# An antibody against SdhE, mutation by mutation

The surface this antibody covers on SdhE, an FAD assembly factor from Pseudomonadota, is made of helices and the loops beside them. It presents a cluster of arginines, a tryptophan, several leucines and a scattering of acidic side chains.

Target sequence: MTSERIGRIRWRCRRGMLENDLILARYLDAHADTLTEAELAVLDRLLDLPDNELWDLIAGRGAPPDAGIAEFVAQLRAA

Starting antibody Fv: VH: EVQLQESGAELMKPGASVKISCKATGYTIRRYAMEWIKQRPGHSLEWIGEINPLLGDTYYNEKVKGKVTFTADASSNTAYMQLSSLTSEDSAVYYCARRDDGYFYWGQGTTLTVSS VL: DIELTQSPATLSVTPGDSVSLSCRASQSIDKYLHWYQQKSHESPRLLIKYASQSISGIPSRFSGSGSGTDFTLSINSVETEDFGVYFCQQDDSPPITFGGGTKLDIK

Structure prediction before any mutation:
């Protein structure tokens, strides 16, 4: 994945709510080089969630909209 | 209810420095990035940059690098922008804004006038 | 930097008219375009997020459409409280940029 594409993904993960922003930045620091197109599609859907809903999912509250988001959120918690 | 209250209007001379404050109520500034935007009559709005008040990290638009410094004080729930070496081109309304999901929730603005 | 070009610069309309305001980006910004209203002596107010998503508390006569480079804010049956300046903002890529605005004047 090109450095330009990685930089754009990092920018999209900076949304304003700092708990989420820091978790996403940490995840990308560890995984950006190995993300598949399928994982990027899940990230795109996850970034459609309001920040409060994303934070609730990371904190173990609420129901994930689909299994892909559920799996991605589990990876965010592990980071 | 979330509110951002900026400091009052400023009249300054060229070469001086000014510090504009943005006090938040209804949330703690440590939870959200704070943005600063410049509005001049007859010009497009200009994003100045942002601060992460939790860690103190800043991101400045390259067009204003060296002109502007952001700080934040969690104990007073207030963000600050300092402008240095003022010129007439710095005359504008300056907004602070909380960034939510990529878009802005704006303060009321601070009018800065720089005049000889 | 991504340039956002808004047209027209000024629209004069009679209440009850329907209008469309344009925002064009210098490169694709996907859906990352937001619309604001700014009335005289007030701070901007968010109307539409992500090109077309509604905002709670904003009248349904405001709607947005478009993606990529061409975006439209539509106001169905303009009311007298709608006068002011409308501008778009992108956050697809840094630096964050704004359009020059469209002034809506009520006849």
């Amino acid at each position: 994945m090109t450095s330009e594409r990685i930089g754009r993904i990092r920018w999209r993960c900076r949304r304003g709510m700092l708990e989420n922003d820091l978790i996403l930045a940490r995840y990308l620091d560890a995984h950006a080089d190995t993300l598949t197109e399928a994982e990027l599609a899940v990230l795109d859907r996850l970034l459609d969630l309001p920040d409060n809903e994303l934070w609730d999912l990371i904190a173990g509250r609420g129901a994930p909209p689909d299994a892909g988001i559920a799996e991605f959120v589990a990876q965010l918690r592990a980071a | 209810e979330v509110q951002l209250q900026e400091s009052g209007a400023e009249l300054m001379k060229p070469g001086a420095s000014v510090k504009i404050s943005c006090k938040a109520t209804g949330y703690t500034i440590r939870r959200y990035a704070m943005e600063w935007i410049k509005q001049r009559p007859g010009h497009s709005l200009e994003w100045i940059g942002e601060i992460n008040p939790l860690l103190g990290d800043t991101y400045y638009n390259e067009k204003v690098k060296g002109k502007v410094t952001f700080t934040a004080d969690a104990s007073s729930n207030t963000a600050y922008m300092q402008l240095s070496s003022l010129t007439s081109e710095d005359s504008a309304v300056y907004y602070c804004a909380r960034r939510d999901d990529g878009y802005f929730y704006w303060g009321q603005g601070t009018t800065l006038t720089v005049s000889s | 930097d991504i340039e956002l070009t808004q047209s027209p610069a000024t629209l004069s309309v009679t209440p009850g008219d329907s209008v469309s305001l344009s925002c064009r980006a210098s490169q694709s910004i996907d859906k990352y375009l937001h619309w604001y209203q700014q009335k005289s002596h007030e701070s901007p107010r968010l109307l539409i997020k992500y090109a077309s998503q509604s905002i709670s508390g904003i009248p349904s006569r405001f709607s947005g459409s478009g993606s990529g480079t061409d975006f439209t804010l539509s106001i169905n049956s303009v009311e007298t409280e709608d006068f002011g300046v409308y501008f778009c903002q992108q956050d697809d890529s840094p630096p964050i940029t704004f359009g020059g605005g469209t002034k809506l004047d009520i006849k």

All structures and outcomes here are computed rather than measured, so real binding may differ. Residues are numbered sequentially along each chain, without an antibody numbering scheme. Each variant is made from the working design, the best so far, and replaces it only if predicted to be better.

## 1. Heavy 33 and light 96

Problem: How is predicted binding affected by heavy p.Ala33Leu / light p.Ile96Val?

Solution: Positively, and both mutations are kept. Heavy Ala33 in CDR-H1 offers only a backbone hydrogen bond to target Gly16. Leucine retains it and also packs against target Arg14, Gly16 and Leu18, plausibly filling spare room. Light position 96 lies against target Trp11 either way. Neither mutation is tested alone.

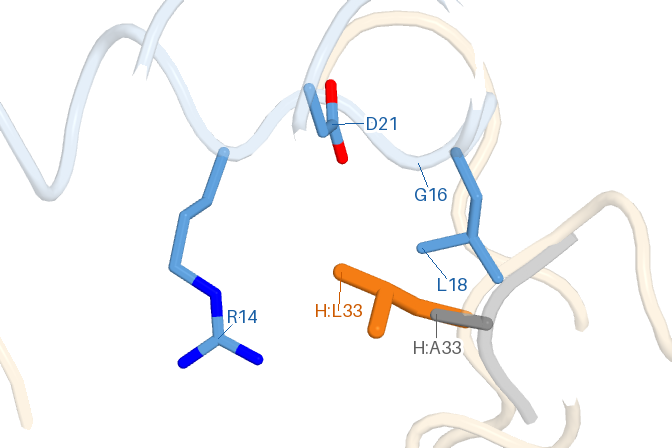
Heavy p.Ala33Leu beside target Arg14, Gly16, Leu18 and Asp21, with the old side chain gray, the new one orange and the target blue. Dashes in these pictures mark polar contacts in a single prediction; the description keeps to bonds found in a majority of the models.

## 2. Light 30

Problem: Consider light p.Asp30Glu. Is it expected to raise, lower or preserve binding?

Solution: To raise it, so glutamate joins the working design. The CDR-L1 aspartate only grazes target Arg12. Glutamate, one carbon longer, forms a salt bridge with it, apparently outweighing repulsion from nearby target Asp44.

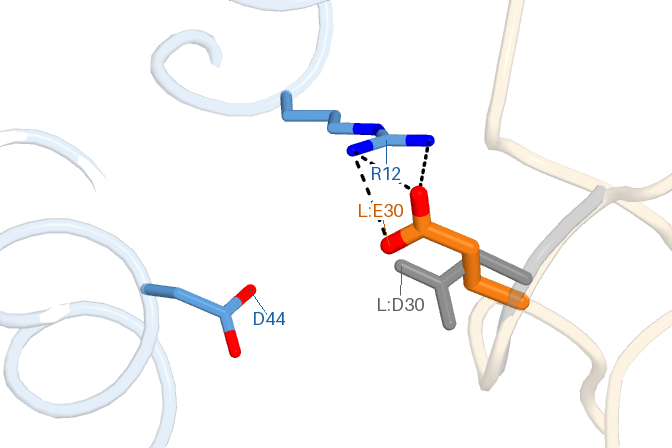
Light p.Asp30Glu with target Arg12 and Asp44.

## 3. Light 30 and 32

Problem: Is light p.Glu30Gln/p.Tyr32Asn predicted to harm or help the complex?

Solution: To harm it greatly. Uncharged glutamine gives up the salt bridge to target Arg12, and asparagine loses the tyrosine's packing against it. Light Asp92 also loses its bridge to that arginine, which probably leaves the charge poorly compensated.

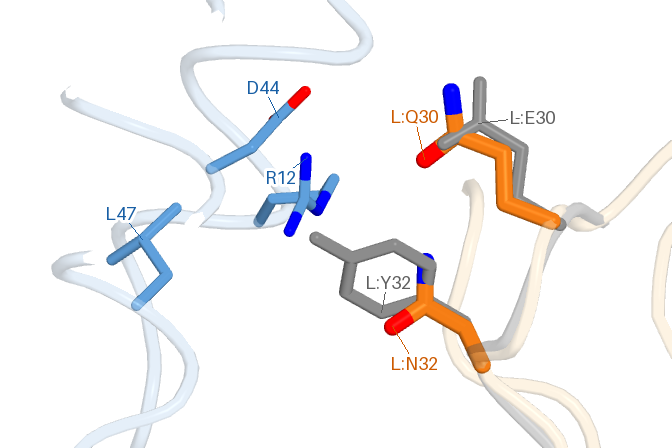
Light p.Glu30Gln/p.Tyr32Asn with target Arg12, Asp44 and Leu47.

## 4. Heavy 31 and light 94

Problem: What happens to modelled binding with heavy p.Arg31Trp / light p.Pro94Tyr?

Solution: It gets much weaker. Tryptophan keeps heavy Arg31's backbone bond to target Leu18 but cannot replace its salt bridge to target Glu19. In CDR-L3, tyrosine packs on target Trp11 as proline does, yet light Asp91 loses a hydrogen bond to that residue. Either mutation could be responsible.

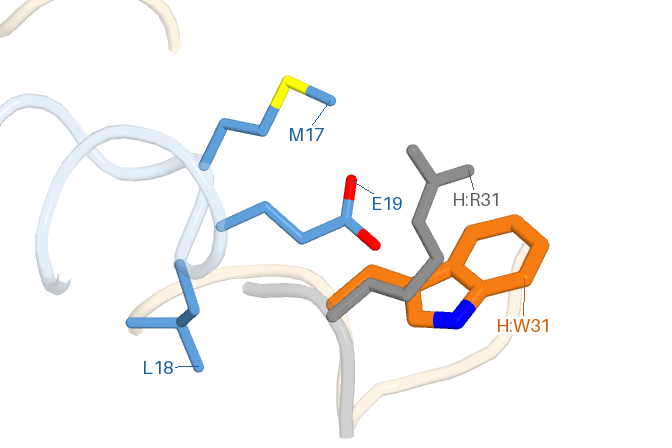
Heavy p.Arg31Trp with target Met17, Leu18 and Glu19.

## 5. Heavy 55 and light 94

Problem: Is the heavy p.Leu55Ser / light p.Pro94His variant predicted to bind less or more avidly than the working design?

Solution: Far less avidly. Serine gives up heavy Leu55's faint contact with target Leu22. Histidine still meets target Trp11, but light Asp91 again loses a bond there. Proline's rigid ring may help shape this loop.

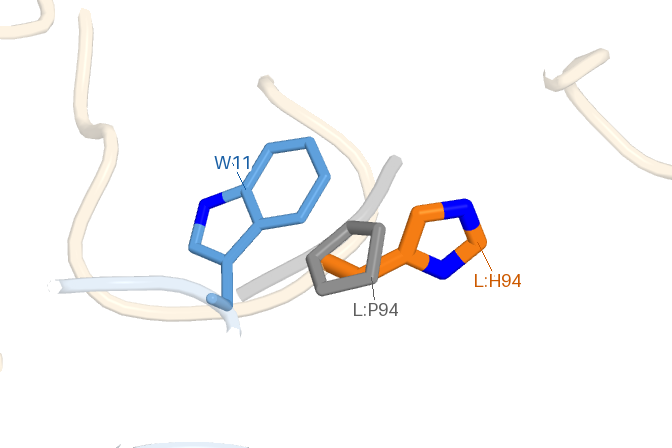
Light p.Pro94His with target Trp11.

## 6. Light 50 and 93

Problem: Is light p.Tyr50Ile/p.Ser93Asp neutral for computed binding?

Solution: No, it is detrimental. Light Ser93 hydrogen-bonds to target Arg8, whereas aspartate, despite its complementary charge, only brushes it. Position 50 in CDR-L2 trades a marginal contact with target Arg15 for one with Asp48. The missing hydrogen bond is a possible cause.

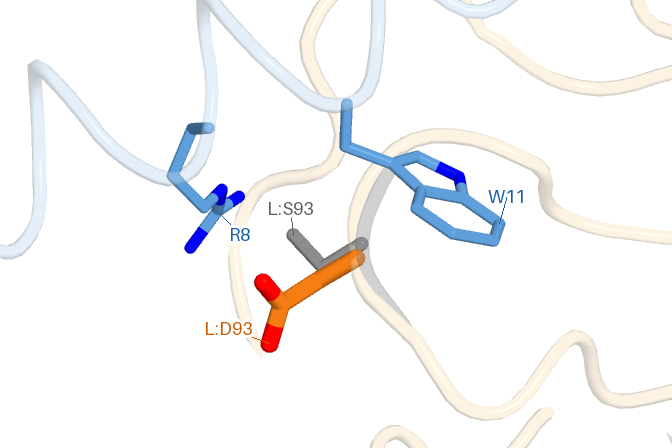
Light p.Ser93Asp with target Arg8 and Trp11.

## 7. Heavy 54 and 102

Problem: How does heavy p.Leu54Tyr/p.Gly102Glu affect predicted binding?

Solution: Very negatively. Tyrosine packs on target Leu22, which the leucine only skims. In CDR-H3, however, glutamate loses glycine's backbone bond to target Arg15 and makes no lasting contact. That loss may outweigh the added packing.

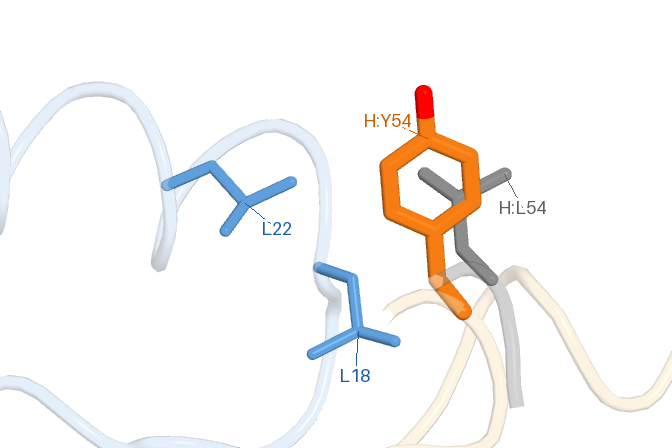
Heavy p.Leu54Tyr with target Leu18 and Leu22.

## 8. Heavy 59 and light 50

Problem: Take heavy p.Tyr59Gln / light p.Tyr50Phe. Should modelled binding rise, fall or hold?

Solution: It falls. Heavy Tyr59 lays its ring against target Trp11, which glutamine hardly reaches. Without a hydroxyl, light Phe50 loses even the slight contact with target Arg15. Other residues gain packing on Trp11, seemingly too little to compensate.

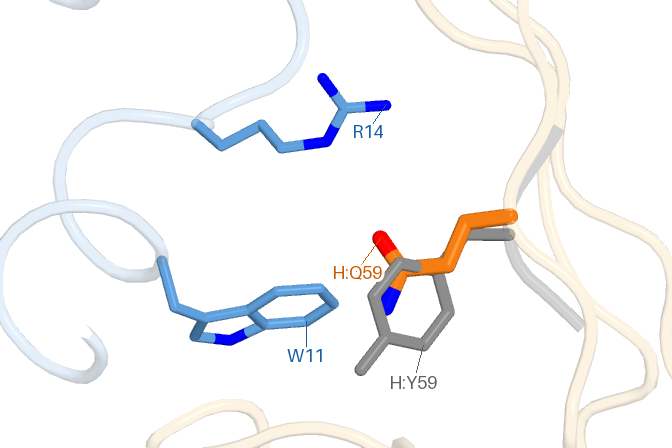
Heavy p.Tyr59Gln with target Trp11 and Arg14.

## 9. Light 91 and 94

Problem: Is light p.Asp91Gly/p.Pro94Ala expected to be harmful or helpful?

Solution: Harmful. Glycine forfeits the aspartate's hydrogen bonding to target Trp11, while alanine still packs there. Exchanging proline and introducing glycine could both loosen CDR-L3, though their effects cannot be separated here.

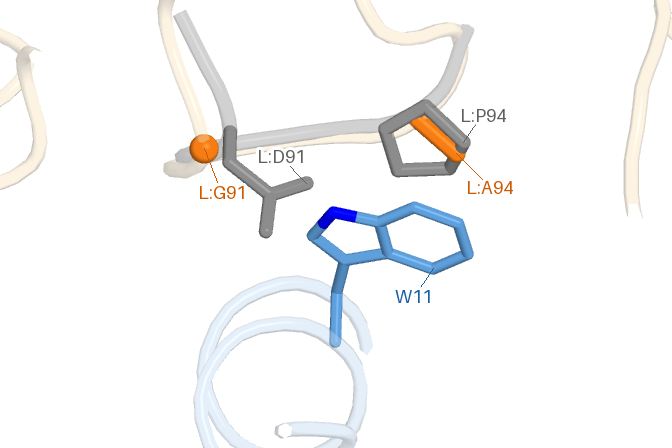
Light p.Asp91Gly/p.Pro94Ala with target Trp11.

## 10. Heavy 99 and light 50

Problem: What becomes of predicted binding if we go with heavy p.Arg99Glu / light p.Tyr50Arg?

Solution: It weakens sharply, despite new salt bridges from heavy Glu99 to target Arg14 and from light Arg50 to target Asp48. Position 99 stops packing on target Arg15, and the new arginine puts a like charge beside that residue. Hydrogen bonds to target Arg8, Trp11 and Asp51 also disappear. The bridges seem to cost more than they return.

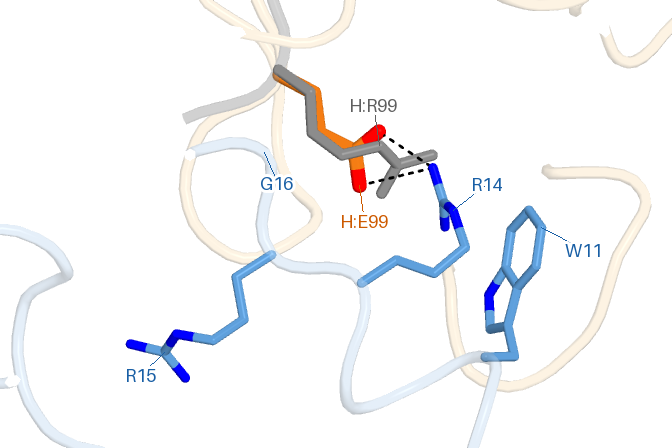
Heavy p.Arg99Glu with target Trp11, Arg14, Arg15 and Gly16.

## 11. Heavy 31 and light 94

Problem: Does the heavy p.Arg31Tyr / light p.Pro94Asn variant bind less or more avidly in the prediction?

Solution: Much less avidly. As in variant 4, the backbone bond to target Leu18 survives, the bridge to target Glu19 goes, and the new light residue still packs on target Trp11. Every replacement of light Pro94 so far accompanies a decline, although always alongside another mutation.

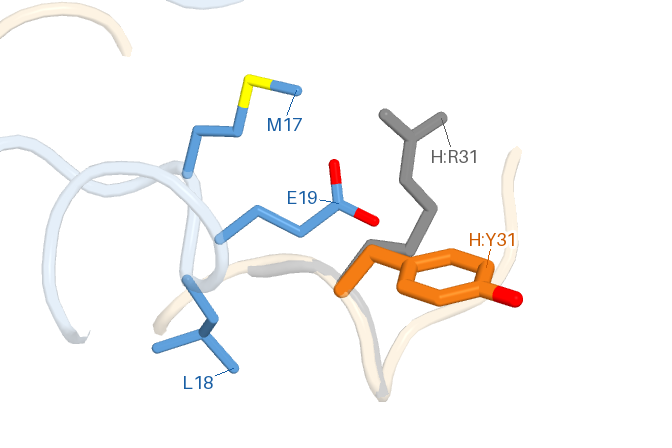
Heavy p.Arg31Tyr with target Met17, Leu18 and Glu19.

## 12. Light 31 and 93

Problem: Is light p.Lys31Tyr/p.Ser93Thr a neutral change for modelled binding?

Solution: No, it is strongly detrimental. Tyrosine cannot reproduce lysine's salt bridge to target Asp48. Threonine has a hydroxyl but loses serine's bond to target Arg8, perhaps because branching alters its position. Both losses may contribute.

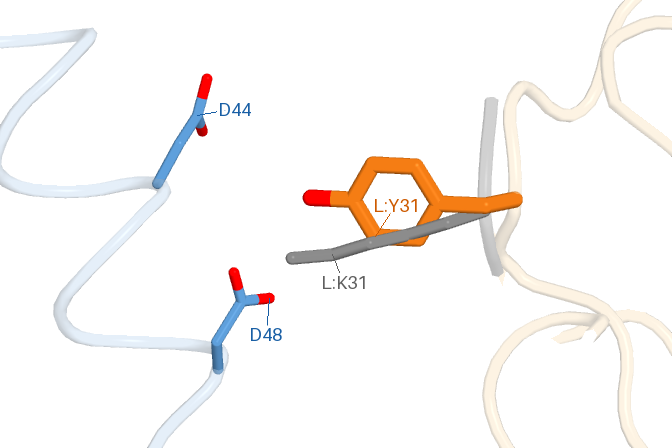
Light p.Lys31Tyr with target Asp44 and Asp48.

## 13. Heavy 99 and light 91

Problem: How is computed binding affected by heavy p.Arg99Lys / light p.Asp91Gly?

Solution: Positively, and both carry forward. Lysine preserves the positive charge and the packing on target Arg15 and Gly16, and adds a hydrogen bond to the backbone of target Arg14. Arginine makes that bond in several poorer variants too, so it cannot be the whole explanation. Glycine again surrenders the bonds to target Trp11, which suggests they are dispensable and casts suspicion on the proline replacement in variant 9.

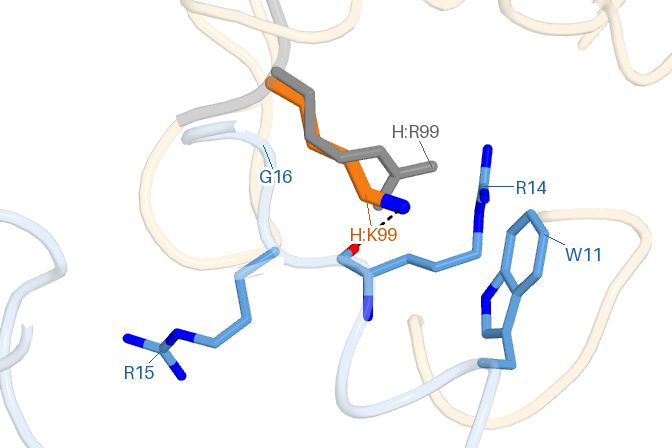
Heavy p.Arg99Lys with target Trp11, Arg14, Arg15 and Gly16.

## 14. Heavy 100 and 103

Problem: Consider heavy p.Asp100Asn/p.Tyr103Val. Does it raise, lower or preserve predicted binding?

Solution: It raises it, and the pair enters the working design. The contacts do not explain why: position 100 stays at the fringe of target Arg15, and position 103 has no stable contact before or after. Removing a negative charge near target Asp51 may help.

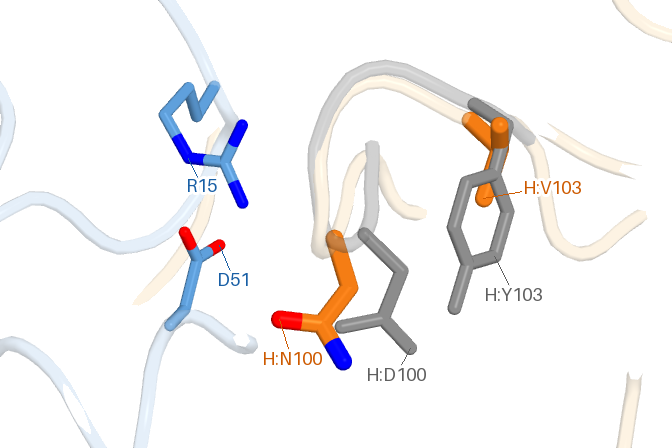
Heavy p.Asp100Asn/p.Tyr103Val with target Arg15 and Asp51.

## 15. Heavy 100

Problem: Is heavy p.Asn100His predicted to harm or help the complex?

Solution: Neither; it is roughly neutral, so asparagine stays. Histidine makes the same glancing contacts and also brushes target Asn52, while light Tyr32 loses a bond to target Asp44. This position appears to accept either polar side chain.

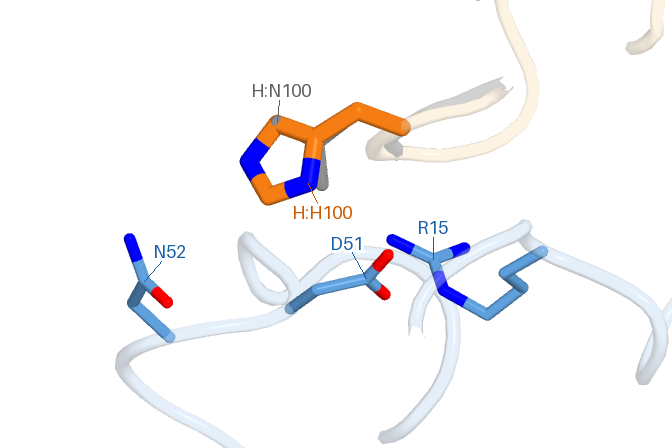
Heavy p.Asn100His with target Arg15, Asp51 and Asn52.

## 16. Heavy 31 and 102

Problem: What happens to expected binding with heavy p.Arg31Met/p.Gly102Asp?

Solution: It is about unchanged, and the pair is set aside. Methionine loses the bridge to target Glu19 but keeps the backbone bond to Leu18. Aspartate, unlike the earlier glutamate, retains the backbone bond to target Arg15, and heavy Asn100 gains a bond to target Asp51. The Glu19 bridge thus looks expendable, or at least replaceable.

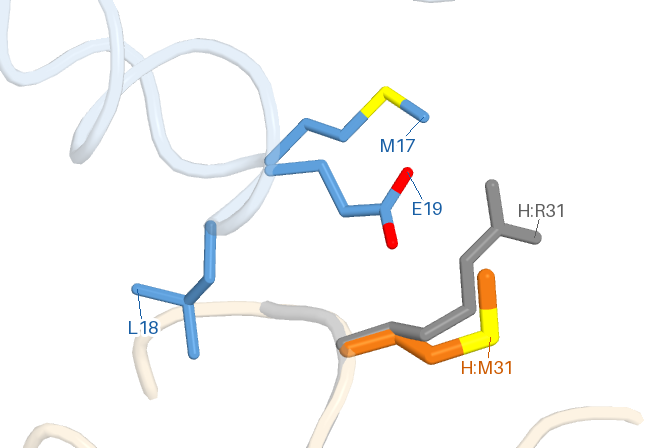
Heavy p.Arg31Met with target Met17, Leu18 and Glu19.

## 17. Light 28 and 91

Problem: Is the light p.Ser28Phe/p.Gly91Ala variant modelled to bind less or more avidly than the working design?

Solution: About equally avidly, so it is not adopted. Position 28 bonds to target Arg8 through its backbone, which phenylalanine does just as serine does. Alanine, like glycine, only skims target Trp11 and Arg12. Light Lys31 and Tyr32 lose their bonds to target Asp44 at little apparent cost.

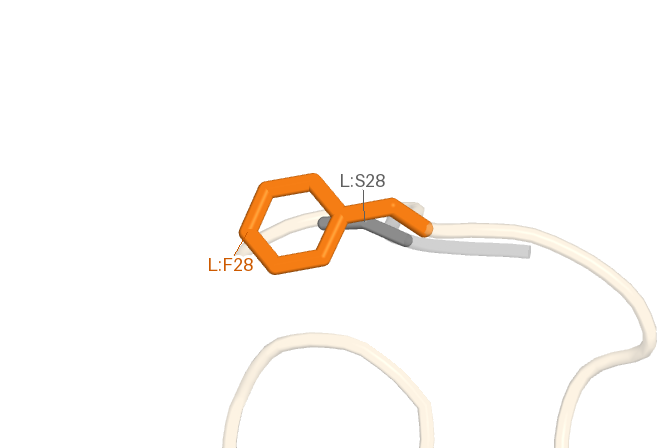
Light p.Ser28Phe, with no target residue close enough to be drawn.

## What SdhE wants from a binder

The best design is variant 14, carrying heavy p.Ala33Leu/p.Arg99Lys/p.Asp100Asn/p.Tyr103Val and light p.Asp30Glu/p.Asp91Gly/p.Ile96Val. It is predicted to bind far better than the starting antibody, with a confidently modelled interface.

Final sequence: VH: EVQLQESGAELMKPGASVKISCKATGYTIRRYLMEWIKQRPGHSLEWIGEINPLLGDTYYNEKVKGKVTFTADASSNTAYMQLSSLTSEDSAVYYCARKNDGVFYWGQGTTLTVSS VL: DIELTQSPATLSVTPGDSVSLSCRASQSIEKYLHWYQQKSHESPRLLIKYASQSISGIPSRFSGSGSGTDFTLSINSVETEDFGVYFCQQGDSPPVTFGGGTKLDIK

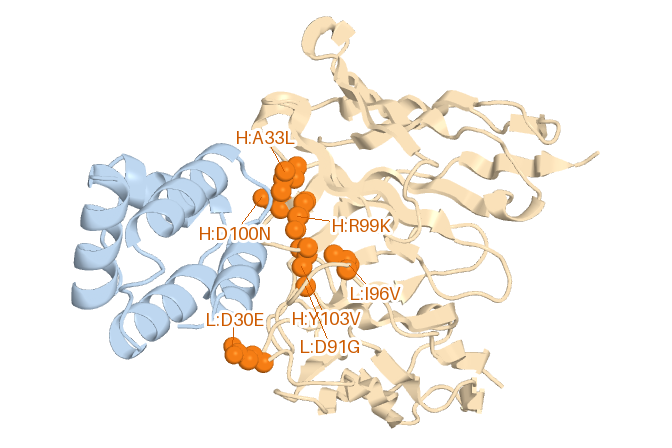
The final complex, with the target pale blue, the antibody pale orange and side chains that differ from the start as orange spheres.

The predictions favor a close fit to the target stretch from Arg14 to Leu18. Heavy positions 31, 33, 101 and 102 bond to it backbone to backbone, with leucine packing at 33, lysine at 99 and Glu50 pairing with target Arg14. Target Trp11 takes ring-shaped neighbors: heavy Trp47 and Tyr59, and light Pro94.

On the light chain, the predictions favor acids that reach the target's arginines: Glu30 for Arg12, the one gain isolated by a single mutation, and Asp92 for Arg8 and Arg12. Light Tyr32 packs on target Arg12, light Ser93 bonds to target Arg8, and light Lys31 meets target Asp48. Heavy 100 and light 28 and 91 appear more forgiving.

The predictions argue against stripping target Arg12 of its partners, replacing light Pro94, Tyr50 or Ser93, placing an aromatic ring at heavy 31, or adding charges at the expense of existing packing and backbone bonds. These cautions come from paired mutations, so each position's share remains uncertain.